Histidine-containing phosphotransfer protein 4 from Arabidopsis thaliana belongs to a family that relays phosphoryl groups in plant signalling. The site of interest is a mostly helical surface with both hydrophobic and acidic side chains, and the binder is a 121-residue nanobody.

Target sequence: MTNIGKCMQGYLDEQFMELEELQDDANPNFVEEVSALYFKDSARLINNIDQALERGSFDFNRLDSYMHQFKGSSTSIGASKVKAECTTFREYCRAGNAEGCLRTFQQLKKEHSTLRKKLEHYFQASQ

Starting nanobody: EVQLVESGGGLVQPGGSLRLSCAASGFTFEREMSIGWVRRAPGKGEELVAYIFLLLNITDYADSVKGRFTISADISKNTAYLQMNSLRVEDTAVYYCAKGQSPDHGYFDHWGQGTLVTVSS

Co-folded model of the target and the binder:
Amino acid sequence: MTNIGKCMQGYLDEQFMELEELQDDANPNFVEEVSALYFKDSARLINNIDQALERGSFDFNRLDSYMHQFKGSSTSIGASKVKAECTTFREYCRAGNAEGCLRTFQQLKKEHSTLRKKLEHYFQASQ
Amino acid sequence: EVQLVESGGGLVQPGGSLRLSCAASGFTFEREMSIGWVRRAPGKGEELVAYIFLLLNITDYADSVKGRFTISADISKNTAYLQMNSLRVEDTAVYYCAKGQSPDHGYFDHWGQGTLVTVSS
């Protein structure tokens, strides 16, 4: 059940294994393609959040909306650590806690970058 | 047997709105599918105007329609939608619904018959 989870040190959950079950001879690169789309979209979300935070005036509703999207796609791909940071960020948004949002966003970017590198190595080794 | 059926096209004035529907028949929408709306105007090539990958609920749009068009899907109803607001004359085209079995924007394996949208005063 959690062999990929062990290899990824808790960065992925069983939803990722369900993606692997969808890959077949007709679509042999499905998981890698889904992962690539996820990182393209999440990079866009990170950039939008970066810009929103740099303006100094915190629109918590807008930030929460970006994180709702980010959490949704992270849940679907099984990005469990990134998903956890999205959840924590949204809690700080609801509380109006700007400092909590900033700290959580920095941690989220770290977890996201680590996951990207782990998956790049995973797909390279699977060749 | 596998069919995509578009509806909702018609004549509308500039600045108006239309909602296109794309109903699946002979199959059901599944999470690994992508849905696209492609338009073709007279004398022009095909343009992918809107795209959704169902599993991740990730959308993408042509620059020409960003902020005006919204794609969505209701898997339980086997239907995808294109909400078109602030329509312009250059949006006049036949709009096709298409589906694919991967997140790749450039590959669709089934297409509808198209529905005509005319934007004119």

Numbering runs sequentially along each chain, without an antibody scheme. The target's hydrophobic patch includes Leu19, Leu22, Phe30, Val34, Leu37 and Tyr38, accompanied by acidic Asp24, Glu33 and Asp41 and polar Gln15, Asn27, Ser73 and Ser76. All structures here are computer models, and all binding outcomes are predicted from them rather than measured. Each variant is built on, and compared with, the best design so far: the incumbent.

Does E32R/Q101N/D104K hurt binding to the target?

Result: No, it is predicted to help. In the binder's CDR1 loop, Glu32 lay against target Leu22 and Phe30; Arg32 keeps the Phe30 contact and forms a salt bridge with Asp24. In CDR3, Asp104 had no stable partner, whereas Lys104 pairs with target Glu33. Asn101 loses the backbone hydrogen bond that Gln101 made to target Asn27, and binder Arg31 loses its bridge to target Glu18. Swapping acids for bases beside an acidic surface plausibly outweighs those losses, though no edit is isolated. This variant becomes the incumbent.

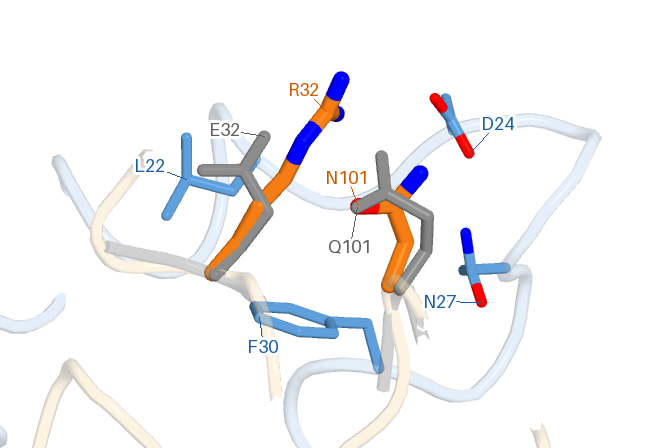
E32R and Q101N near target Leu22, Asp24, Asn27 and Phe30, with old side chains gray, new ones orange and target residues blue. Throughout, dashed lines are the polar contacts of just the one model drawn; the text follows the consensus of the predictions, so the two can differ.

In what direction, if any, would N57G/Y107P move binding?

Result: Predicted binding stays put. Neither binder position holds a lasting contact with the target before or after, which may be why such different side chains are tolerated. The incumbent stays.

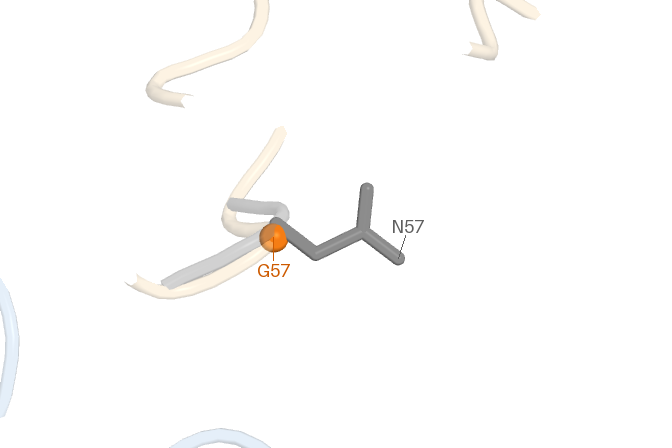
N57G, with no target residue close enough to draw.

With G100S/K104D, would the binder hold the target more firmly?

Result: No, less firmly, according to the prediction. Binder position 100 makes no regular contact as glycine or serine, while Asp104 gives up the lysine's packing and salt bridge with target Glu33. Placing an acid near another acid is a likely cost, although G100S could contribute. Neither edit is kept.

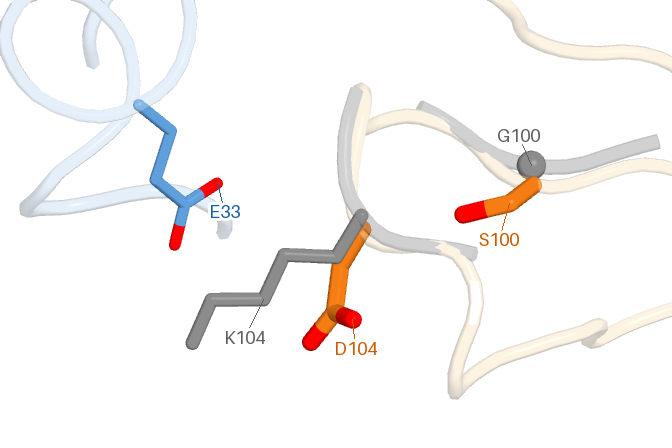
K104D and G100S, shown with target Glu33.

Is the S102G/K104G variant predicted to be the better binder?

Result: No, predicted comparable. The glycines remove binder Ser102's hydrogen bond and Lys104's salt bridge to target Glu33, but binder Tyr107 picks up a hydrogen bond to that glutamate, perhaps compensating. The bridge is evidently dispensable in this combination, hinting that a neutral residue at 104 is easier to accept than an acidic one. The incumbent is unchanged.

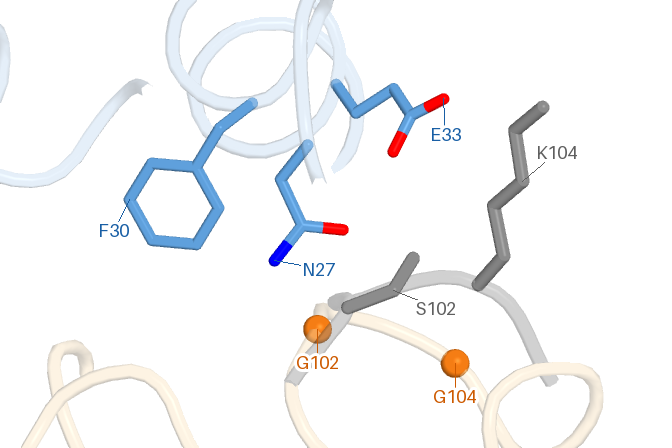
S102G and K104G with target Asn27, Phe30 and Glu33.

Is R32V/P103F a better binder, a worse one, or equivalent?

Result: A far worse binder, by prediction. In the incumbent, Arg32 pairs with target Asp24, and Pro103 nestles against target Phe30, Glu33 and Val34. The variant cannot be placed reliably on the target, so its contacts are unknown. A phenyl ring may fit poorly where compact, rigid proline sat, but the edits cannot be separated. Both are dropped.

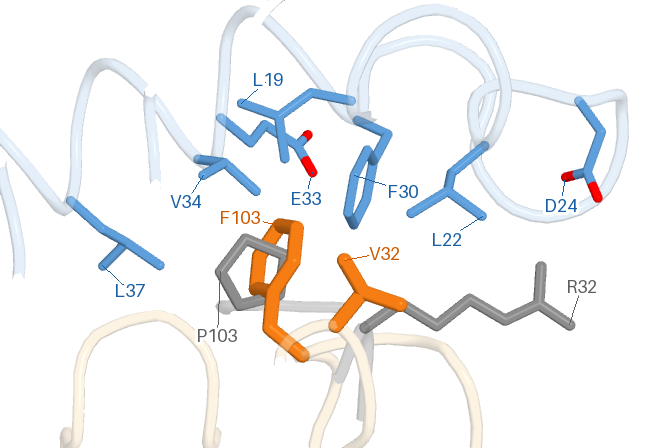
P103F and R32V with target Leu19, Leu22, Asp24, Phe30, Glu33, Val34 and Leu37.

Would binding suffer with R32S/I58V?

Result: No, the computed effect is essentially neutral. Binder Ser32 still touches target Phe30 but loses the bridge to Asp24. In CDR2, Val58 meets target Leu37 and Asp41 just as the larger isoleucine did, and binder Leu56 gains contact with Leu37. Either the bridge is worth little here or the CDR2 change offsets its loss. The incumbent remains.

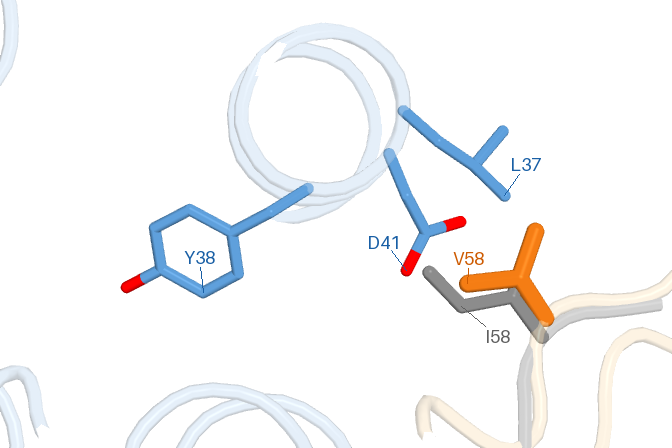
I58V beside target Leu37, Tyr38 and Asp41.

Which way, if at all, does P103Y/K104H shift binding?

Result: Sharply downward in the prediction. Binder Tyr103 hydrogen-bonds to target Glu33 and reaches Leu37, but loses proline's contact with Val34. His104 only grazes Glu33, where lysine formed a salt bridge. Since glycine at 104 was tolerated earlier, suspicion falls on losing the proline, whose ring may shape CDR3 as well as fit the surface. The edits are discarded.

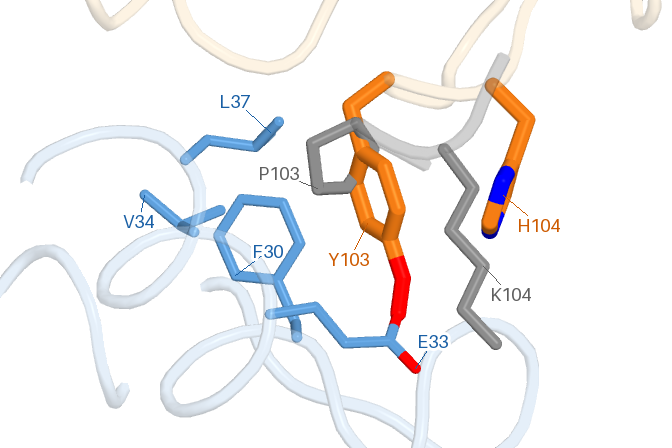
P103Y and K104H with target Phe30, Glu33, Val34 and Leu37.

Would L55Y/P103I give the nanobody a firmer grip?

Result: No, the modelled grip is far weaker. Binder Tyr55 keeps leucine's backbone hydrogen bond to target Ser76 and adds contacts that include Gln15, Leu19 and Leu22. Ile103, however, retains only Glu33 among proline's target partners, and neighbouring Lys104 loses its salt bridge. Extra contacts in CDR2 apparently cannot rescue a disturbed CDR3, though the tyrosine may carry its own cost. The incumbent holds.

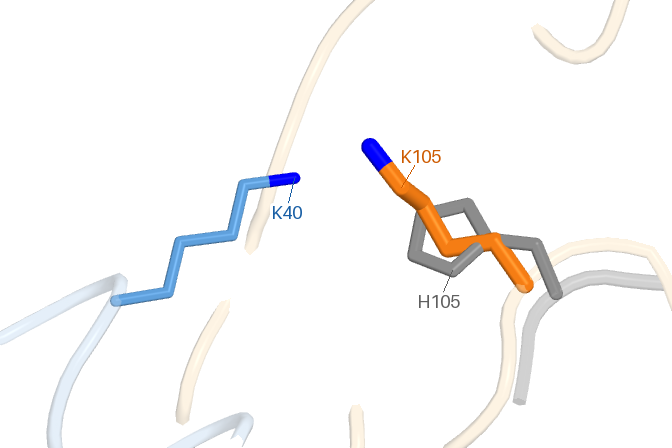
L55Y among target Gln15, Leu19, Leu22, Val34 and Ser76.

Does M33Q/H105K come out as the better binder?

Result: No, it is predicted to be comparable. Binder position 33 has no consistent target partner in either form. His105 had none either, and Lys105 lies near target Lys40, a meeting of like charges that brings no evident net penalty. Neither edit is carried forward from this variant.

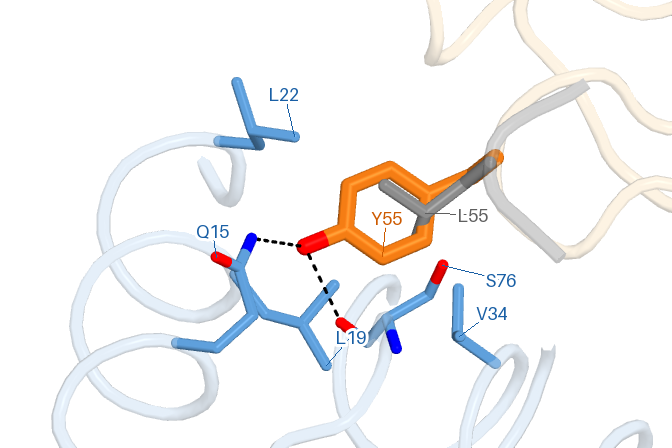
H105K near target Lys40.

How does S34F/N101Q/K104D rate: better, worse or equivalent?

Result: Far worse in predicted binding. Binder Phe34 merely brushes target Leu37, where serine made no stable contact, and position 101 remains marginal beside target Asn27. Asp104 again forfeits the bridge to Glu33. Binder Phe53 also loses target Phe30 and Val34, which binder Leu55 now touches. The bulky new ring may rearrange this hydrophobic packing, compounding the charge mismatch. The variant is set aside.

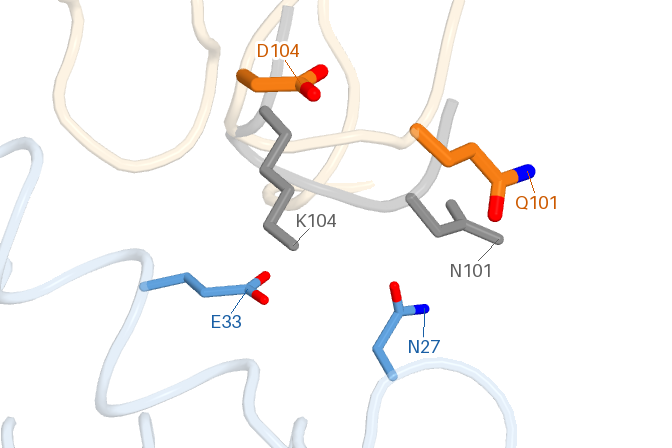
N101Q and K104D with target Asn27 and Glu33.

Is there a binding cost to I58V/H105K?

Result: No, it is predicted to help slightly. Binder Val58 preserves isoleucine's contacts with target Leu37 and Asp41, and position 105 has no settled partner before or after. As in the earlier valine variant, binder Leu56 gains Leu37, so a smaller neighbour may let it settle closer. Both edits appeared in neutral pairs before, leaving the source of this small gain uncertain. This is the new incumbent.

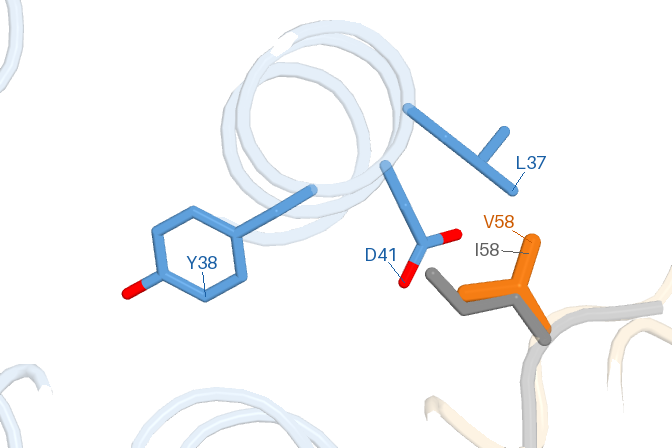
I58V with target Leu37, Tyr38 and Asp41.

Where, if anywhere, does R32N/L56M take binding?

Result: A long way down, as computed. In this incumbent, Arg32 bridges to target Asp24, rests on Leu22 and Phe30, and hydrogen-bonds to the Leu22 backbone; Asn32 keeps only Phe30. Binder Met56 retains target Leu37, Tyr38 and Ser73 but loses Val34. Serine at 32 was tolerated earlier, so branched leucine's fit at 56 may matter considerably, though either edit could be responsible. Neither is kept.

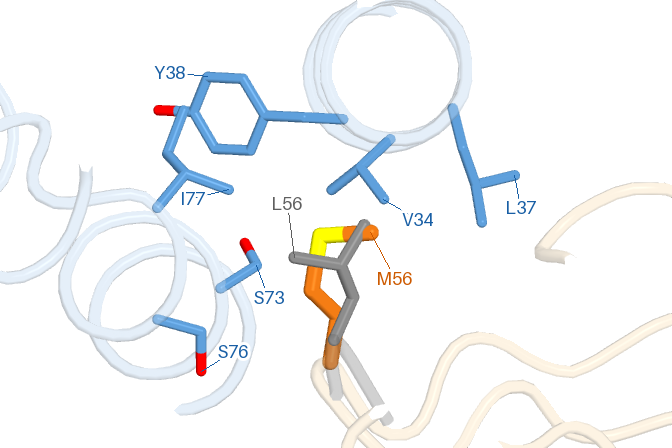
L56M among target Val34, Leu37, Tyr38, Ser73, Ser76 and Ile77.

Would a binder carrying M33H/K104R hold on more tightly?

Result: Yes, it is expected to hold more tightly. Binder His33, like methionine, makes no persistent target contact, and Arg104 lies against target Glu33 and pairs with it as lysine did. Arginine's broad guanidinium group may suit the carboxylate better, or His33 may act indirectly, but the contacts do not explain the gain. Both edits enter the incumbent.

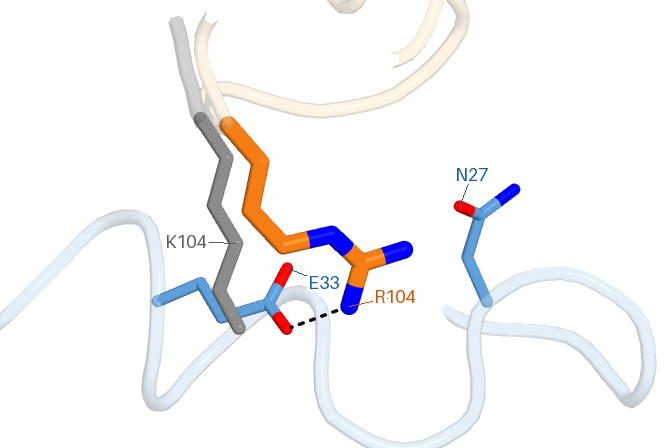
K104R beside target Asn27 and Glu33.

Is R31P/R32H/S102G predicted to outdo the incumbent?

Result: No, predicted worse. Binder His32 still rests on target Leu22 and Phe30 but lacks arginine's salt bridge and its hydrogen bond to the target backbone. Binder Arg31 and Ser102 had only glancing contacts, and their replacements add nothing, while binder Leu56 loses target Val34. Lost polar contacts and altered loop flexibility are both plausible causes. The incumbent stands.

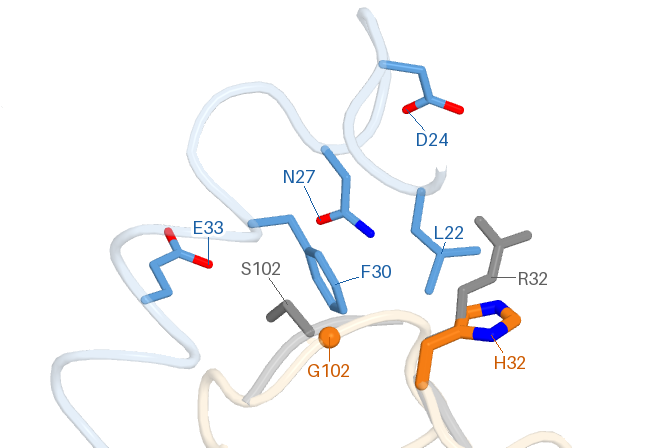
R32H and S102G with target Leu22, Asp24, Asn27, Phe30 and Glu33.

Better, worse or equivalent: where does R32M/L55H/R104N fall?

Result: A far worse binder in the models. Binder Met32 keeps only target Phe30, and Asn104 offers target Glu33 a hydrogen bond in place of a salt bridge. Binder His55 retains leucine's contacts with target Ser76, adding a bond to its backbone and contact with Leu19. Removing both positive charges may be the main cost, though the histidine cannot be cleared. These edits are not kept.

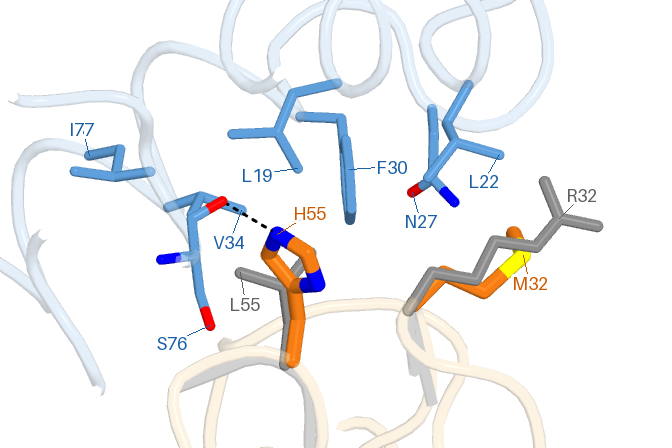
L55H and R32M with target Leu19, Leu22, Asn27, Phe30, Val34, Ser76 and Ile77.

The best design overall is the incumbent established by M33H/K104R. It differs from the start by E32R/M33H/I58V/Q101N/D104R/H105K and is predicted to bind far better, with a confidently modelled interface.

Final nanobody: EVQLVESGGGLVQPGGSLRLSCAASGFTFERRHSIGWVRRAPGKGEELVAYIFLLLNVTDYADSVKGRFTISADISKNTAYLQMNSLRVEDTAVYYCAKGNSPRKGYFDHWGQGTLVTVSS

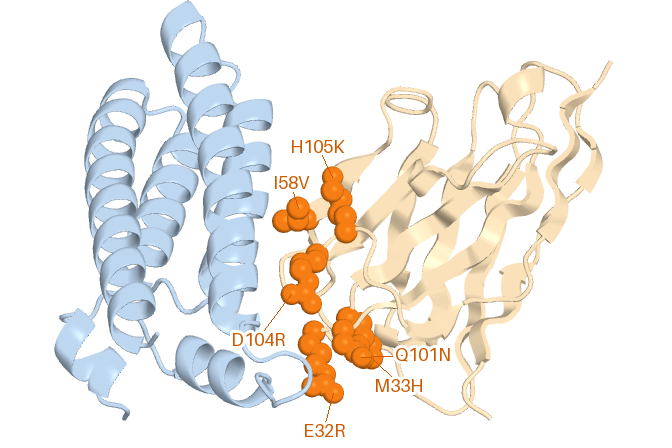
The final complex, with the target pale blue, the binder pale orange and side chains that differ from the start as orange spheres.

For this target, the predictions favor a closely fitted hydrophobic core flanked by positive charge. Binder Phe53 covers target Phe30, Val34 and Leu37; Leu56 meets target Val34, Leu37, Tyr38 and Ser73; and valine or isoleucine at 58 lies against target Leu37 and Asp41. Binder Leu55 anchors its backbone to target Ser76, while compact Pro103 sits on target Phe30, Glu33 and Val34. Arginines at binder positions 32 and 104 complement target Asp24 and Glu33, although each salt bridge can be lost without net cost in some combination.

The predictions argue against an acid at binder position 104, larger residues in place of Pro103, and changes that pull Phe53 or Leu56 off target Val34. These warnings all come from combined edits, but they suggest that preserving fit and matching charge matter more here than simply adding contacts.